Q: The target is universal stress protein UspA from Morganella morganii.

Target sequence: MYKNILVAIDIAEDDIFGEGLTSKLPPHVEYMADKTHTNVHFFTVIPFFPNFASYAREYDVLLDERNKITDKALSKLISITKIFNINPANTHHHVKTGSPIDQILRLSTDINADLIIIGSRQPTITTRLLGSTAAAVVRYAKASVLVVR

Starting binder: SPVSEEDWQELSDILSELRDIYGDATLEPKYKDDNLYLVGRYPDYGDDDENSWTLYATPISDDDSDEEIRKQVRQFIDVARHIIEKYRKEKAQ

Backbone model:
Amino acid sequence: MYKNILVAIDIAEDDIFGEGLTSKLPPHVEYMADKTHTNVHFFTVIPFFPNFASYAREYDVLLDERNKITDKALSKLISITKIFNINPANTHHHVKTGSPIDQILRLSTDINADLIIIGSRQPTITTRLLGSTAAAVVRYAKASVLVVR
Amino acid sequence: SPVSEEDWQELSDILSELRDIYGDATLEPKYKDDNLYLVGRYPDYGDDDENSWTLYATPISDDDSDEEIRKQVRQFIDVARHIIEKYRKEKAQ
Repeated sequence: MYKNILVAIDIAEDDIFGEGLTSKLPPHVEYMADKTHTNVHFFTVIPFFPNFASYAREYDVLLDERNKITDKALSKLISITKIFNINPANTHHHVKTGSPIDQILRLSTDINADLIIIGSRQPTITTRLLGSTAAAVVRYAKASVLVVR
Repeated sequence: SPVSEEDWQELSDILSELRDIYGDATLEPKYKDDNLYLVGRYPDYGDDDENSWTLYATPISDDDSDEEIRKQVRQFIDVARHIIEKYRKEKAQ
């Protein structure tokens, strides 16, 4: 059984197609997680790159808006993950900003993940971010990787 | 390959049996670069690696003990069965 599972959640995903990837994750996470011994780390990334040219007078306003966006993202992540039937005492939530690939791999190392679970639609290339993220994680992660479709 | 012939045969038999059920995509095990992969491929697009995608991957190294390798392979087989059962349920709907 896995001890530390990282689960990547796309909180910006609208159910435009009537079958969001996040709703496909619970059966897999619940299968992989032992209710008593497994820590589950839910994770989302906001692709967020402040423009240094607007640093001057606007920096405090931009920082405040980033914090509001991050807090709102955390609240949404917690709400979304209530659909998972797993032990809440062993559940953790993370919001990061930046490159999705880089942040997934960094967090995987930080939590000592032995499994990474990510969604990816098939066949490839329609959503560059999600498709290329899954491929890069499979290639570079040192943990087991499950790609959910 | 650090995967024993017995375990490999069991994995291949399982995937071959369930491949006939789906028809749209084949599922194959592959071992490469110290990882065991479960790979899906659409048969109508040929056998190129570019027509395939990874469903699950786990590290399995020659440096691991035989007991650890067997444990990892058994876990891989269990995960493969789980993925296939989910896929079968979705297809049946």

A: All outcomes discussed here are predicted from modeled target–binder complexes, and neither they nor the structures are measured.

Q: How does the binder fare with T54W+Y56W+P59N?

A: It ranks far lower. All three sit in the binder's third strand, where T54 rests on target V138, Y56 hydrogen-bonds to target Y2 and lies against S144, V145 and L146, and P59 touches A143 and S144. The variant has no reliable placement on the target. Two bulky tryptophans may crowd the strand, but no single mutation can be blamed.

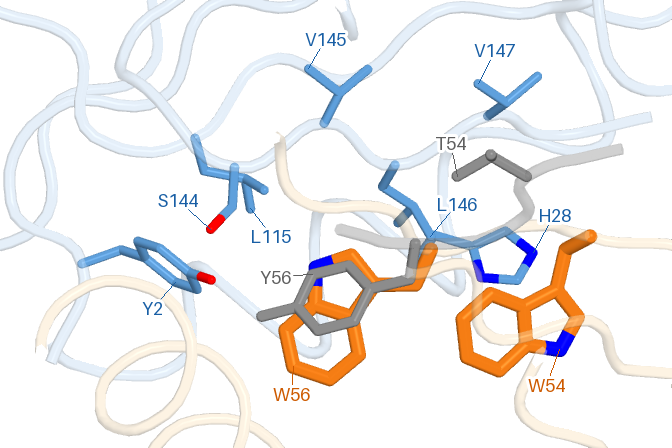
Y56W and T54W are shown with target Y2, H28, L115 and S144–V147, with old side chains gray, new ones orange and target residues blue. Throughout, dashed lines are the polar contacts of just the one model drawn; a bond that most other predictions lack is treated as absent in the text.

Q: What about L55Y+P59L+I83L?

A: This also falls far below the parent sequence, with an uncertain binding mode. Binder L55 normally pairs its backbone with target V147 and leans on R149, while I83, in the second helix, meets target L146. The replacements are largely hydrophobic, so shape may matter here, though their effects can't be separated from losing P59.

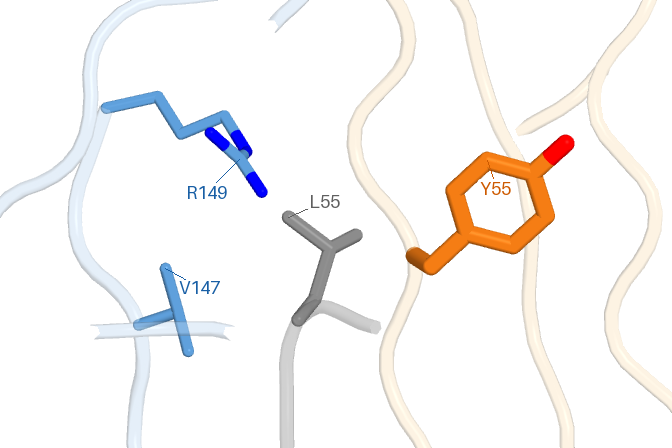
L55Y is overlaid on the parent's pose beside target V147 and R149.

Q: And L55Q alone?

A: It ranks much lower, and no convincing complex emerges. Glutamine can make the same backbone hydrogen bond to target V147, which points to the side chain. Leucine's compact, nonpolar shape probably helps seat the strand beside target R149.

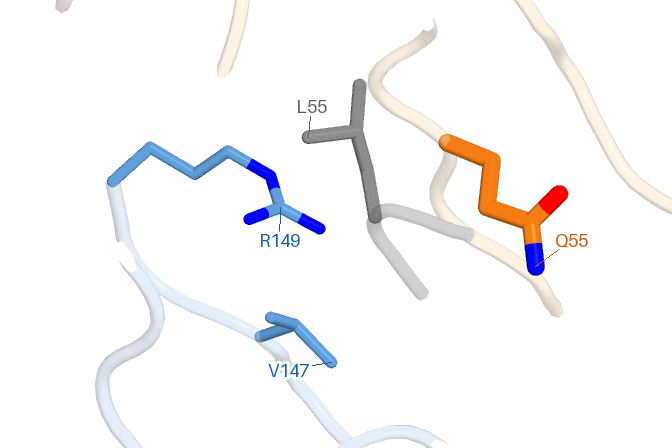
L55Q appears on the parent's pose with target V147 and R149.

Q: What does Y56P do?

A: The ranking drops steeply, leaving no trustworthy pose. Proline removes the ring that covers target S144–L146 and the hydrogen bond to target Y2. Lacking a backbone NH, it also suits strands poorly, so it may disturb the binder's own sheet.

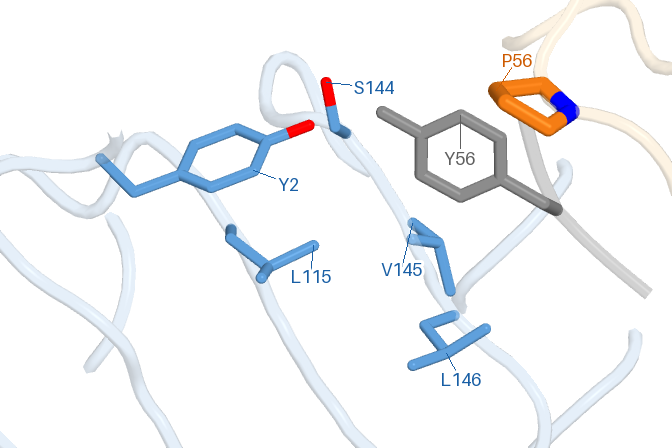
Y56P is superimposed on the parent's pose near target Y2, L115 and S144–L146.

Q: How about P59M?

A: It ranks far lower, without a dependable placement. Proline fits against target A143 and S144 while restricting the binder's backbone. Flexible methionine plausibly loses both that close fit and that restraint.

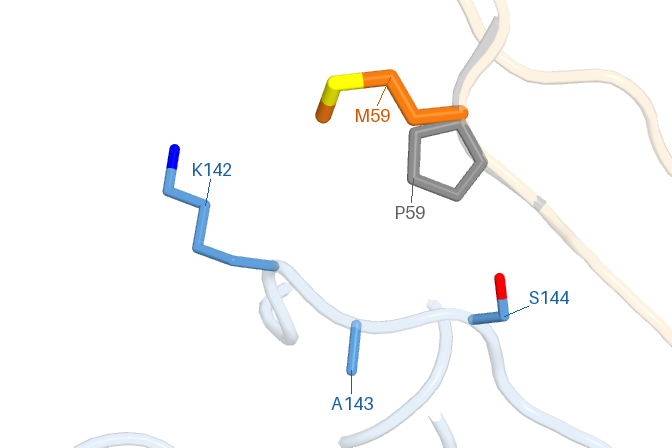
P59M is drawn with target K142, A143 and S144.

Q: Where does Y56H+P59E+V79T land?

A: Far below the parent sequence, again with no clear binding mode. Histidine shortens the reach toward target Y2, glutamate replaces the proline, and threonine puts a hydroxyl where binder V79 meets nonpolar target M32. Any of these could contribute.

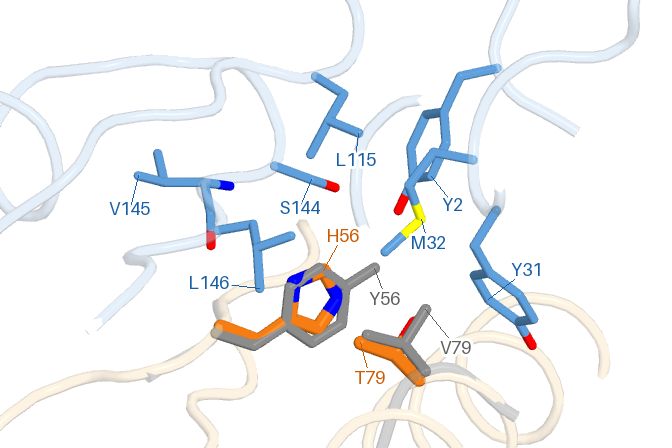
Y56H and V79T are laid onto the parent's pose among target Y2, Y31, M32, L115 and S144–L146.

Q: What happens with K86R?

A: It ranks far higher and becomes the parent sequence. In the binder's second helix, arginine lies against target P27 and H28, just as lysine does. Its flat guanidinium group might fit those rings better, but the unchanged partners don't explain so large a gain.

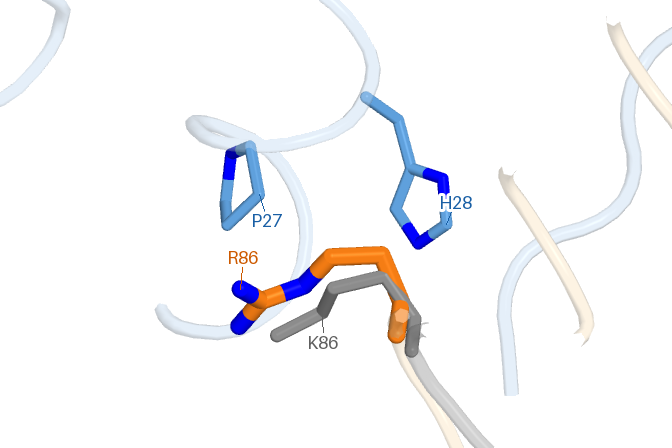
K86R is shown next to target P27 and H28.

Q: With R86 in place, what comes of T54V+L55I+P59D?

A: The variant ranks much lower. Binder V54 still touches target V138, I55 keeps the backbone pairing with target V147, and binder Y42 picks up target R128. D59, however, loses the proline's contacts with target A143 and S144. That fits the P59M result, although the other mutations may share responsibility.

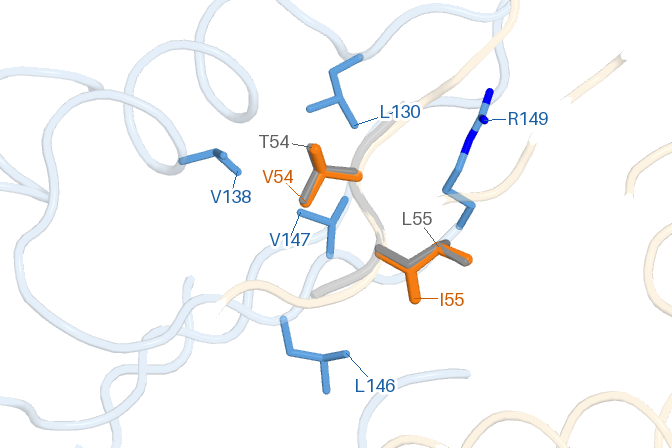
L55I and T54V appear with target L130, V138, L146, V147 and R149.

Q: And G40L+W53E+T54I?

A: This ranks higher, and all three are carried forward. Binder E53 replaces tryptophan's packing against target R149 with a salt bridge. I54 meets target A134 and A135, where threonine met V138, and L40, in the second strand, just grazes R149. Binder N35 and A57 now reach V138 and L55 regains R149, while P59 leaves S144. Charge pairing and added nonpolar contact are both plausible contributors, but neither is isolated.

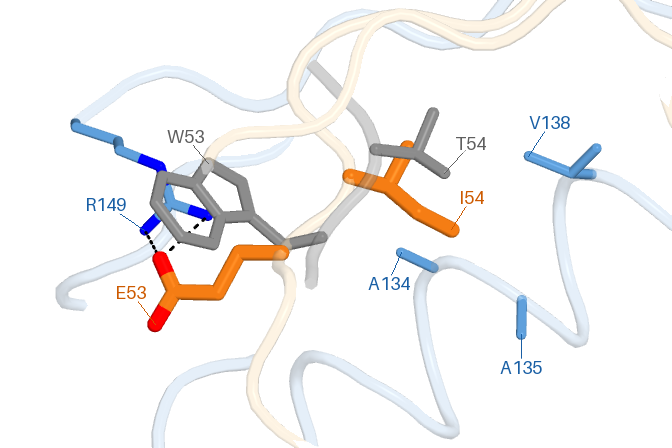
W53E and T54I are drawn with target A134, A135, V138 and R149.

Q: How does N35Y+A57V+Q75D compare?

A: It ranks far lower than the new parent sequence. Binder Y35 and V57 both give up target V138, the tyrosine hydrogen-bonding to the target's A141 backbone and the valine resting on V145, where backbone pairing survives. D75 loses glutamine's hydrogen bond and packing with target Y2, only brushing M1. Binder I54 shifts from A135 to V138, Y37 leaves V138, and P59 leaves A143. These scattered losses probably outweigh the gains.

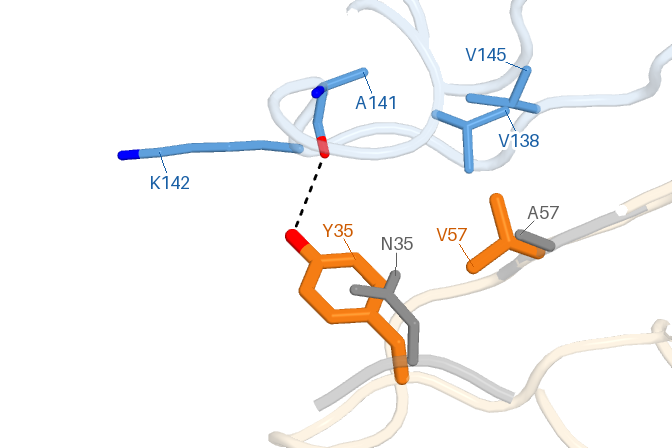
A57V and N35Y are shown beside target V138, A141, K142 and V145.

Q: What about N35I+D49E+D64M?

A: It ranks about level, so the parent sequence stays. Binder I35 extends from target V138 to A135 and R139, and binder D33 forms a salt bridge with R139. Meanwhile, binder Y37 and A57 lose V138 and I54 loses A135, suggesting an even trade. Loop positions 49 and 64 make no lasting target contact before or after.

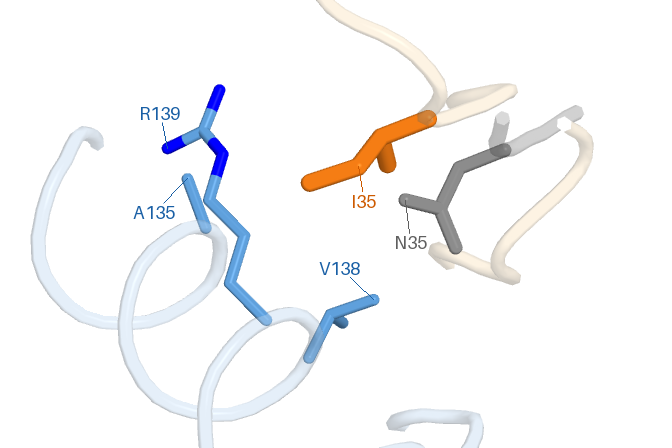
N35I appears with target A135, V138 and R139.

Q: What is the result of A57K+D78Y+R86M?

A: The ranking is essentially unchanged, and none is kept. Binder K57 retains alanine's contacts and adds hydrogen bonds to the target backbone at V138 and A141. Y78 keeps the backbone-mediated bond to target Y31 and now packs against it, while M86 covers P27 and H28 as arginine does. Binder N35 and Y37 lose V138, which may offset the additions.

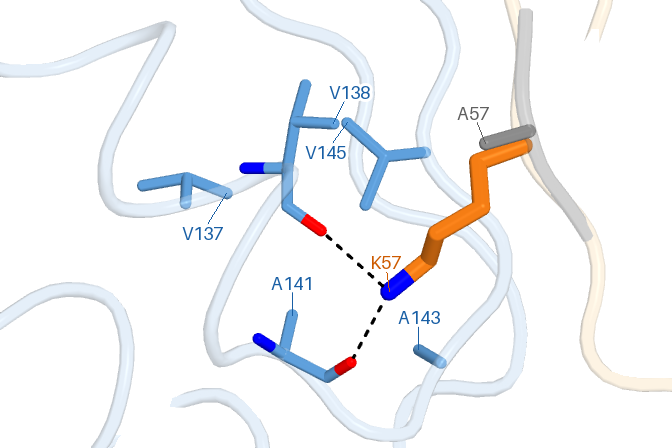
A57K is drawn among target V137, V138, A141, A143 and V145.

Q: And D64M+Q72K+R86M?

A: It ranks higher and becomes the parent sequence. Binder M86 keeps target P27 and H28, M64 stays out of contact, and K72 makes a faint new touch on target S144. Elsewhere, target loop residue L129 now nestles against binder Y37 and V39 and pairs backbones with S52. That may explain the gain, but how the mutations produce it is unclear. Only Q72K is absent from the two level-ranking variants, yet it isn't tested alone.

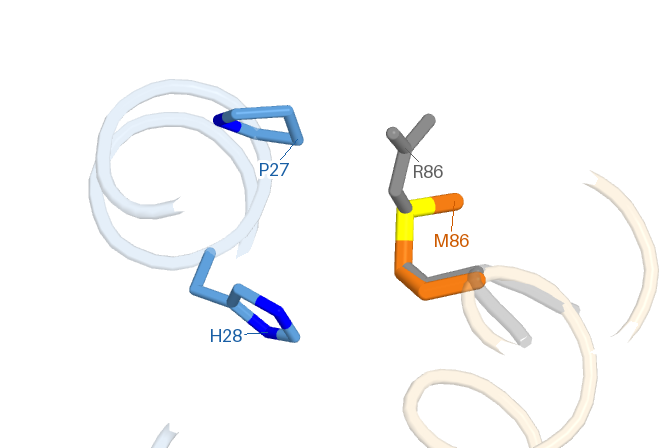
R86M is shown against target P27 and H28.

Q: How does I54Q+Y56I+K72T do?

A: It ranks far lower, with no reliable pose. In the parent sequence, binder I54 pairs with the target's T127 backbone and sits among R128, L129, A134, A135 and V147, a largely nonpolar pocket that glutamine probably suits poorly. I56 loses the aromatic ring and the bond to target Y2, and T72 replaces a marginal contact. The strand mutations are the likelier causes.

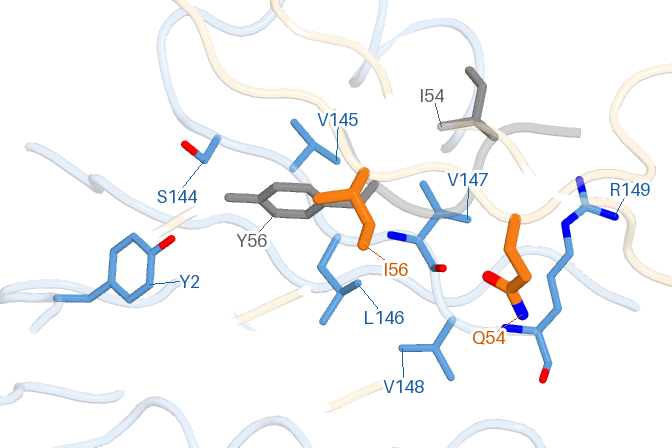
I54Q and Y56I appear with target Y2 and S144–R149.

Q: What does Y37F do?

A: It ranks lower and is not kept. Binder F37 still meets target V138 but loses L129, and binder P59 slips off target K142. Only a hydroxyl is removed, so that group may help position the ring against the loop.

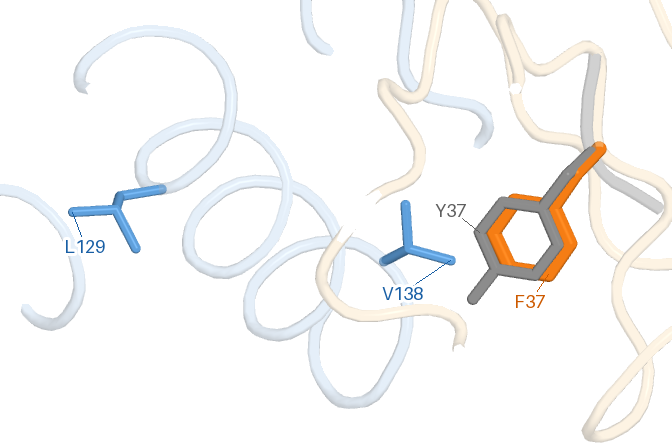
Y37F is drawn with target L129 and V138.

Q: Which design is best overall?

A: The one carrying G40L+W53E+T54I+D64M+Q72K+K86M, which ranks far higher than the start and has a confidently predicted interface.

Final binder: SPVSEEDWQELSDILSELRDIYGDATLEPKYKDDNLYLVLRYPDYGDDDENSEILYATPISDDMSDEEIRKKVRQFIDVARHIIEMYRKEKAQ

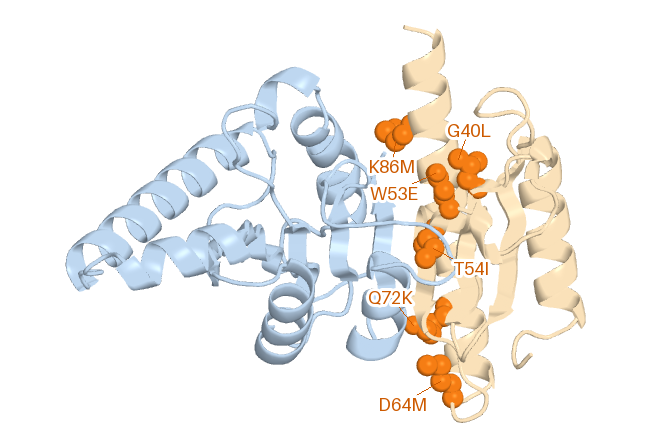
The final complex shows the target in pale blue and the binder in pale orange, with side chains changed from the start as orange spheres.

Q: What does this target want from a binder?

A: The predictions favor a strand that pairs with target V145 and V147 through binder A57 and L55. Along it, they prefer leucine at 55, tyrosine at 56 reaching target Y2, and proline at 59. They also favor acidic E53 opposite target R149 and nonpolar I54 near A134 and A135, though these arrive together. Binder Y37, with its hydroxyl, bridges target L129 and V138.

On the binder's helix, the best model has Q75 against target Y2, V79 and I83 on nonpolar M32 and L146, and H82 bonded to H28. Position 86 favors arginine over lysine beside target P27 and H28, and methionine appears compatible too.

The clearest things to avoid are L55Q, Y56P, P59M and, less severely, Y37F. Every variant altering 55, 56 or 59 ranks far lower, and extra contacts bring no predicted benefit in the variants where binder Y37 loses target V138.